The site considered here, on an SDR family oxidoreductase from Nocardioides, posed a problem of mixed chemistry. Its largely helical surface placed nonpolar side chains among acids and arginines, so a partner had to cover hydrophobic surface while compensating charged groups for the water they lost.

Target sequence: MIDVGFDFTGRHVLVTGGTRGLGLAMAQAFRTAGARVSVTGTKILPSLYDADLSGFDYHQLQLSSADAIESFVEKIGSVDVLVNAAGARLSSSMDEHEREFLCHSARLGFVGPQRLTQQLRHRICASTAPGGGAVVHTSPTLAWLELTQTSADAENELRAQTAQAGRAWSRIGARVNTVLTPHRVAVPSQQRLVASVVTVDSGTVLTRPRTTPEVNADEVATIAMFLASTGAAALSGQTIHATVRR

Starting binder, 69 residues: SVRKIFRFFIEYFRELVKFLDDNDDYTDDDELKRLEALTLLRIFIRNAKRKGDKELYKEFKEIYEKLRK

The predicted pose of the binder on its target:
């Protein structure tokens, strides 16, 4: 039972990577709160996903492609809330390909989302929703950060980008905030088995199931809805870390 | 090792600087390559500073400044 209710009726919420995991949980939460929700994924048809996406407007979008982003922005129409939740995974093999893979993962996790956000700037700033338009970044799940021991540094880079965007967009009436999550986020609608990536040391990935997840996707979705809501009208440029409950 | 991976990135970024400096036919994909390199460099510079690795910090910072231009 939720102590706080959200009402996003009349708003268009765009969730990138909203086809599974945390992104899907956020898309579902916004839809339950009355929003029209668009989700993106890389597959050509929504029926190719395990999840039932029939309640959403689905768009194919490759965030690694400048042409794809431009074409998508031409088609999407108005956007009141942008939630950047798309992520990428790394293979654990191939030294020679690690550089190319890490560069590609940075493009998917940082550069593509930032380009999409900038190209949607006028749409988001034109929002007539109470409290104005909003952008919510999430921390990407980038296993490549484990390979270089740079996870904390990447989170701080996102924090710095959020602060800069919050200052820049305040002149045009939109807010930009971030929710940082742990590497593992439980998805209640898919609670059959929580697979964990546990780094024992910087060079080793050891997968061991945990008895309980540290943060659950519904809790992160609630924070994202708050940041997009009128309740957060005074918040921009902020980074909120979703922490472990005892 | 992590330092070996960083050395591969230094070589790659230096080659990218030369490629972009020599190329007057700058494309949107070339801009994406520049932006991804700047993003990785900011992350790696933060890492080198946090770990006190003065050599890597200097090398990444030099490349970063060349790519910003």
């Amino acid at each position: 039972m939720i102590d706080v209710g959200f009402d996003f009726t009349g708003r268009h919420v765009l969730v990138t990577g909203g086809t599974r995991g945390l992104g899907l949980a956020m898309a579902q939460a916004f839809r339950t709160a009355g929003a029209r929700v668009s989700v993106t994924g890389t597959k050509i048809l929504p029926s190719l996903y395990d999840a039932d996406l029939s309640g959403f407007d689905y768009h194919q979008l490759q965030l690694s492609s400048a042409d794809a982003i431009e074409s998508f922005v031409e088609k999407i129409g108005s956007v009141d809330v942008l939630v950047n939740a798309a992520g990428a995974r790394l293979s654990s093999s191939m030294d020679e390909h690690e550089r190319e893979f890490l560069c590609h993962s940075a493009r998917l996790g940082f550069v593509g989302p930032q380009r999409l956000t900038q190209q949607l700037r006028h749409r988001i700033c034109a929002s007539t929703a109470p409290g104005g338009g909003a952008v919510v970044h999430t921390s990407p799940t980038l296993a490549w950060l484990e390979l270089t021991q740079t996870s904390a540094d990447a989170e701080n880079e996102l924090r710095a980008q959020t602060a800069q965007a919050g200052r820049a967009w305040s002149r045009i009436g939109a807010r930009v905030n971030t929710v940082l999550t742990p590497h593992r986020v439980a998805v209640p609608s898919q609670q059959r088995l929580v697979a964990s990536v546990v780094t024992v040391d910087s060079g080793t990935v050891l997968t061991r199931p945990r008895t309980t997840p540290e943060v659950n996707a519904d809790e992160v979705a609630t924070i994202a809805m708050f940041l997009a809501s009128t309740g957060a009208a005074a918040l921009s440029g902020q980074t909120i870390h979703a922490t472990v409950r005892r | 090792s992590v330092r070996k991976i960083f050395r591969f990135f230094i070589e790659y970024f230096r080659e990218l600087v030369k490629f972009l400096d020599d190329n007057d036919d700058y494309t949107d994909d070339d801009e994406l390559k520049r932006l991804e390199a700047l993003t990785l460099l900011r992350i790696f510079i933060r890492n080198a500073k946090r770990k006190g690795d003065k050599e890597l910090y200097k090398e990444f910072k030099e490349i970063y400044e060349k790519l910003r231009k």

All structures and binding outcomes described here were computed rather than measured. The minibinder made most of its contacts through its second helix, with support from the first. Each variant was built on the best design so far, the current lead, and compared with it.

## Variant 1: L35E, E36N, R42K, F44V

The predicted grip of this variant on the target loosened greatly. In the starting binder, L35 and F44 lay against target V111 and T150, while E36 and R42 formed salt bridges with target R107 and E157. No reliable bound arrangement emerged for the variant, so the loss could not be traced to one substitution.

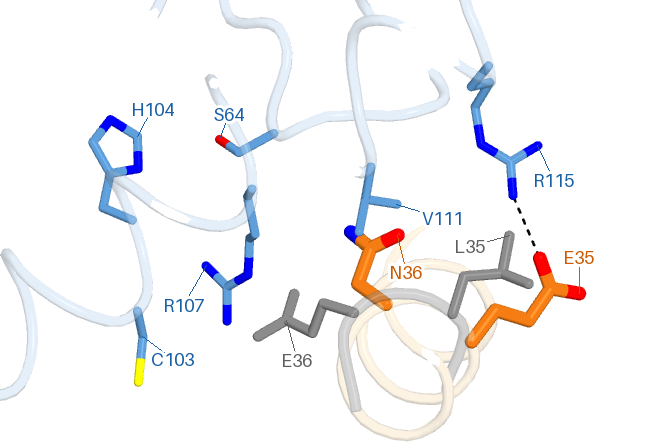
E36N and L35E near target C103, R107, V111 and R115, with old side chains gray, new ones orange and target residues blue. Here and below, any dashes link polar atoms that lie close in one sampled model; the description keeps to bonds found in a majority of the models.

## Variant 2: E36Q, I43M

After these two substitutions, modelled binding deteriorated sharply. Binder Q36 kept a hydrogen bond to target R107 in place of the salt bridge. M43 reached target W144 but gave up the isoleucine's contacts with T150 and D153. A branched side chain may have suited that surface better than flexible methionine, although the two changes were not separated.

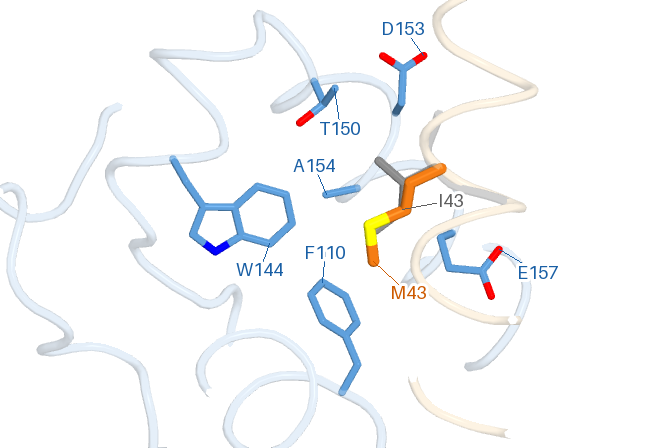
I43M among target F110, W144, T150, D153, A154 and E157.

## Variant 3: F8E, E15D, R42L, R46L

Set against the current lead, this variant's computed binding was far inferior. Binder F8 had only grazed the target and E15 had no steady contact, whereas both arginines had paired with target E157. Leucine cannot balance a carboxylate, a plausible cause of the loss, but the variant's placement was too uncertain to confirm it.

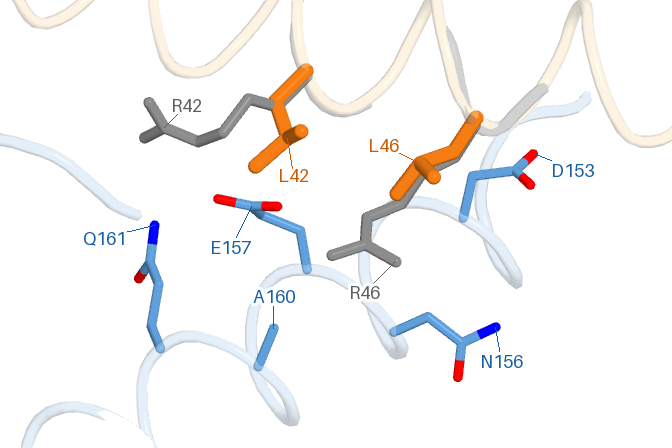
R42L and R46L, laid onto the earlier design's pose, near target D153, N156 and E157.

## Variant 4: D28K, L32M

With D28K and L32M, the modelled complex seemed more tightly bound. Binder D28 had sat close to two like charges, target D67 and E70. Lysine formed salt bridges with both and rested against A66. M32 retained the leucine's contacts with target A66 and R107 and added V111. Turning repulsion into attraction probably helped, as may the extra packing. Both substitutions passed into the new lead.

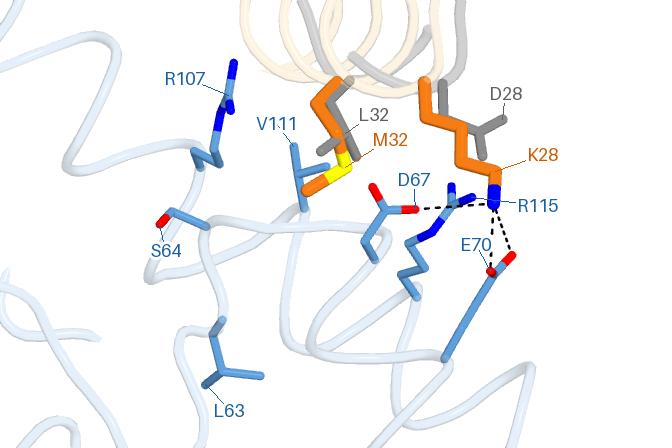
D28K and L32M beside target D67, E70, R107 and V111.

## Variant 5: F44S, R46Y

These substitutions were predicted to weaken the interface severely. They removed the binder's phenyl ring from target T150 and one of its positive charges from target E157. Either loss could have mattered, and no dependable complex was obtained to distinguish them.

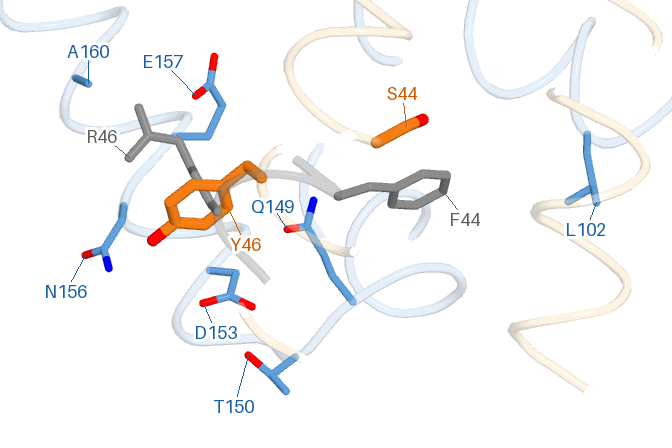
F44S and R46Y near target T150, D153, N156 and E157.

## Variant 6: F8G, D29E, L35E, T39F

This variant's computed grip on the target tightened. Binder T39 had touched only target F110, whereas phenylalanine also reached A106, W144 and L158, apparently filling a hydrophobic hollow. E35 stayed against target V111 and added a salt bridge to R115, while E29 preserved the pairing with target R107.

These gains seemingly outweighed the fading contact between binder position 8 and target R99, and the lost one between binder I43 and target F110. All four substitutions entered the lead. L35E had also appeared in variant 1, so it guaranteed nothing alone.

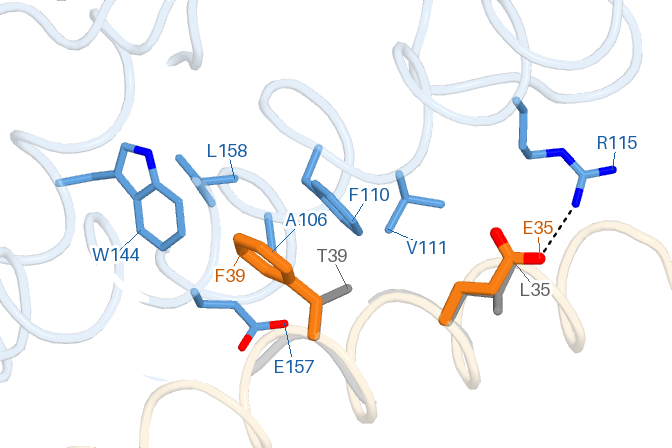
T39F and L35E among target A106, F110, V111, R115, W144 and L158.

## Variant 7: I43K, K51L

Predicted binding deteriorated greatly after this pair, leaving no trustworthy bound structure. Binder I43 had nestled among target T150, D153, A154 and E157, while K51 had merely brushed Q149. Despite the nearby acids, lysine may have been costly to accommodate in a closely packed position.

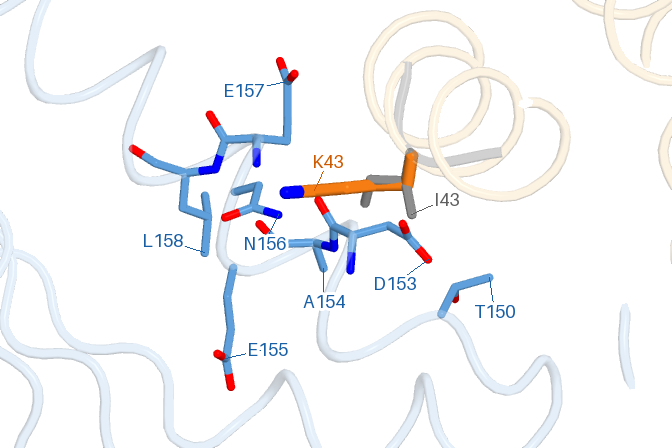
I43K, laid onto the earlier design's pose, among target T150, D153, A154 and E157.

## Variant 8: G8S, E31K, R42W, N47L

Compared with the current lead, this variant was inferior in predicted binding. Binder S8 gained a hydrogen bond to target R99, but K31 lost the salt bridge to R115, and W42 offered target E157 a hydrogen bond instead of an opposite charge. L47 could not reproduce the asparagine's hydrogen bonds to target D153 and the Q149 backbone. Together, the polar losses probably exceeded the gain.

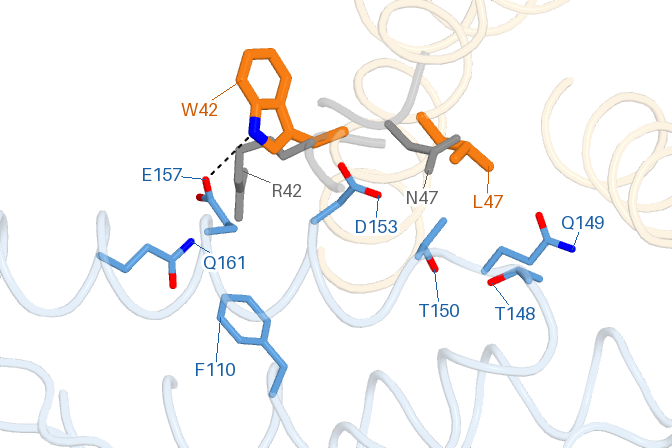
N47L and R42W near target Q149, T150, D153 and E157.

## Variant 9: V2P, V17A

In the model, these substitutions left the interface about as strong as before. Near the start of the binder's first helix, where proline is often tolerated, P2 kept the contacts with target T148 and Q149. Binder I5 newly touched target L147, and position 17 remained out of steady contact. Neither substitution was retained.

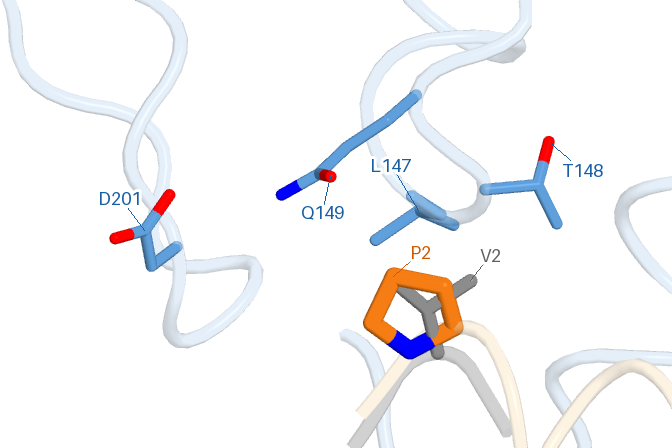
V2P beside target L147, T148, Q149 and D201.

## Variant 10: V2P, E11K

The expected grip neither tightened nor loosened with V2P and E11K. Binder P2 and I5 behaved as in the preceding variant. Position 11 had no steady target partner with either charge, which probably explained why reversal was tolerated. The lead was unchanged.

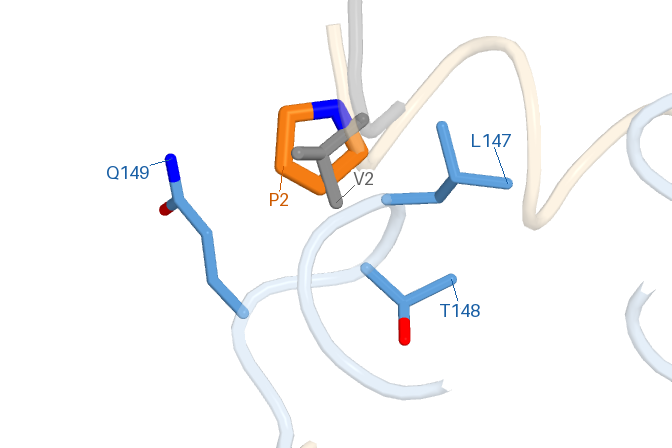
V2P near target L147, T148 and Q149.

## Variant 11: K33R, E35Y, E36S, R46F

Computed binding deteriorated steeply after these four substitutions. Binder positions 35, 36 and 46 lost their salt bridges to target R115, R107 and E157, respectively, while R33 brought a positive charge close to R107. The new aromatic rings still touched the target, but apparently could not offset the poorer charge matching.

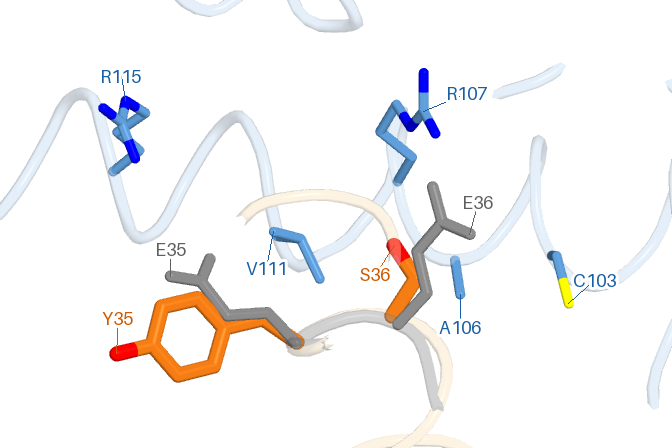
E36S and E35Y near target C103, A106, R107, V111 and R115.

## Variant 12: F9K, E29L, E31I, M32W

Against the current lead, this variant's modelled binding was inferior. Binder W32 spread more widely than methionine, adding target S65, I69, V111 and G112. However, L29 and I31 surrendered salt bridges to target R107 and R115. K9 hydrogen-bonded to the backbone of target R99 but offered no ring to its side chain. Broader packing seemingly did not repay these losses.

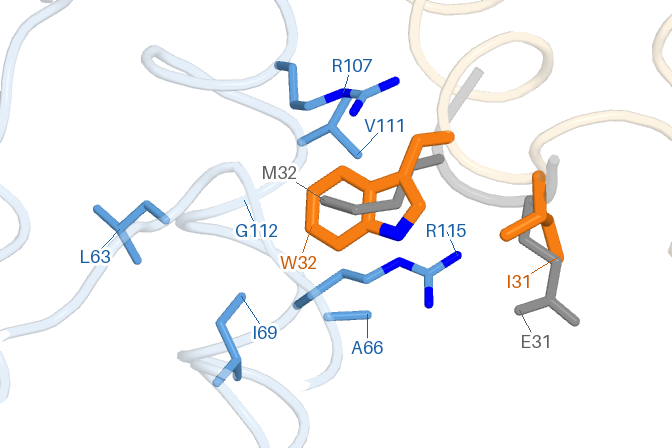
M32W and E31I among target A66, I69, R107, V111, G112 and R115.

## Variant 13: I5V, F9I, K33G, R42Y

With these substitutions, the predicted complex seemed far more loosely bound, and its geometry was unresolved. Smaller side chains replaced binder I5, which had touched target E98, and F9, which had lain on R99 and L102. Tyrosine removed a charge facing target E157, and glycine may have destabilized the binder's second helix. No single cause could be assigned.

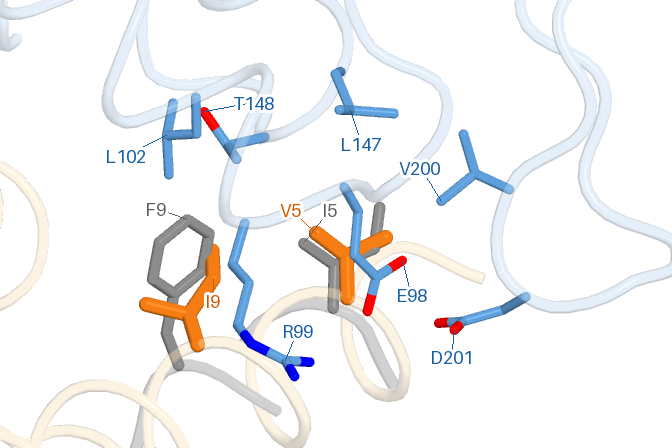
I5V and F9I near target E98, R99 and L102.

## Variant 14: V2P, F6L

The calculation indicated that this pair left binding essentially intact. Binder L6 held target T148 but no longer reached T150, while P2 kept the valine's partners. Binder I5 and M32 picked up target L147 and S65, respectively. A ring at position 6 thus appeared dispensable, but neither substitution was adopted.

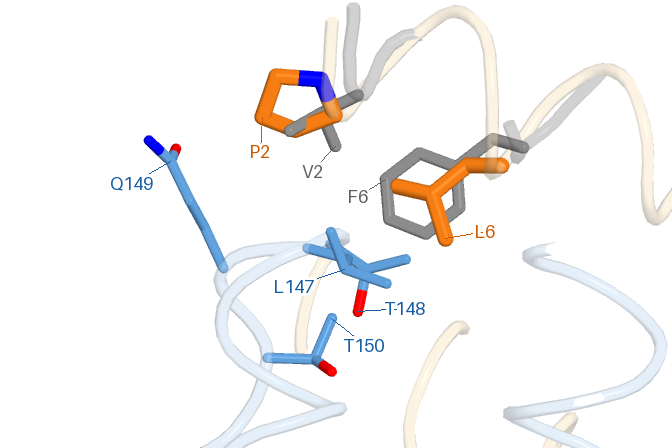
V2P and F6L beside target L147, T148, Q149 and T150.

## Variant 15: F9D, E36R, F39W, R50L

This variant's predicted grip loosened drastically, and it could not be placed reliably. Judging from the lead, binder R36 would have faced target R107, and W39 might have crowded the hollow around target F110. D9 removed an aromatic contact, and L50 a salt bridge to target D153. Any of these could have contributed.

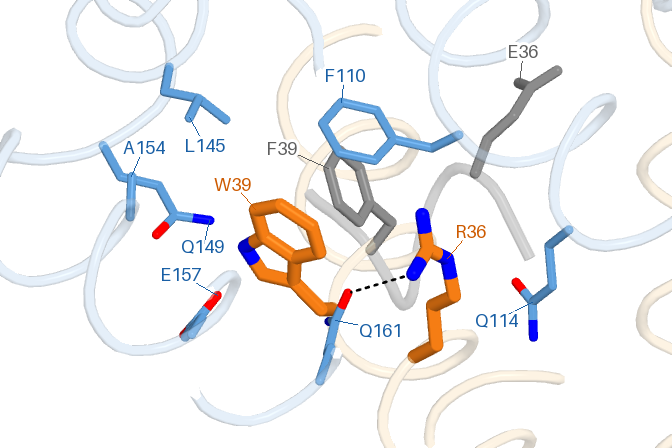
F39W and E36R with target F110, Q114, L145, A154 and E157.

## Variant 16: F9Y, E36A

Modelled binding remained comparable after F9Y and E36A. Binder Y9 lay on target R99 and L102 as phenylalanine had. A36 touched target A106 and R107, and both it and binder E29 now lacked salt bridges to R107. New contacts may have compensated: E29 hydrogen-bonded to the backbone of target A66, and binder Y12 met target E100 and C103. An acid at position 36 was therefore not essential in this setting. The lead stayed as it was.

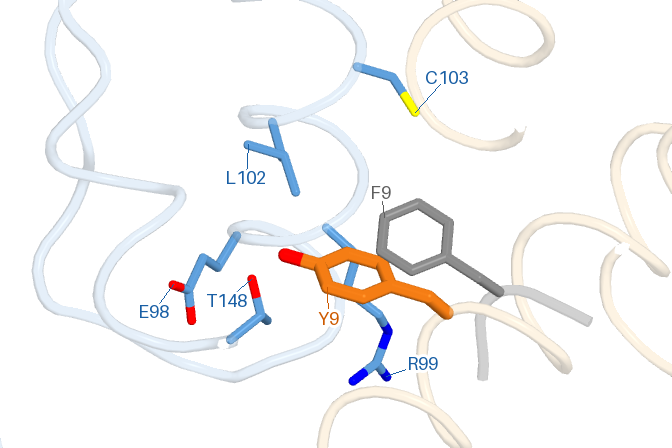
F9Y near target E98, R99, L102 and C103.

## The resulting binder

The best design was variant 6, which carried F8G, D28K, D29E, L32M, L35E and T39F. It was predicted to bind better than the starting binder, with a confidently modelled interface.

Final sequence: SVRKIFRGFIEYFRELVKFLDDNDDYTKEDEMKREEALFLLRIFIRNAKRKGDKELYKEFKEIYEKLRK

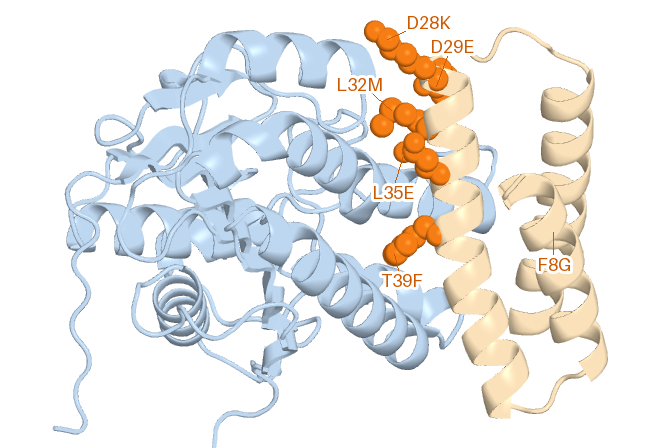
The final complex, with the target pale blue, the binder pale orange and side chains that differ from the start as orange spheres.

The predictions favored a second helix with a nonpolar center and charge-matched flanks, although no substitution was tested alone. At the center, binder F39 and L40 covered the patch around target A106 and W144, with branched I43 alongside. On one flank, K28 met target D67 and E70, M32 supplied flexible packing, and acids at 29, 31 and 35 faced target R107 and R115. On the other, binder R42, R46 and R50 paired with target E157 and D153, supported by hydrogen bonds from N47.

The first helix tolerated changes at positions 2, 6, 11 and 17, and either phenylalanine or tyrosine at 9, while the second accepted alanine at 36 alongside that tyrosine. The predictions disfavored combinations that replaced I43, removed the arginines facing the target's acids, lost the ring at position 9, put positive charge beside target R107, or traded several salt bridges for hydrophobic bulk.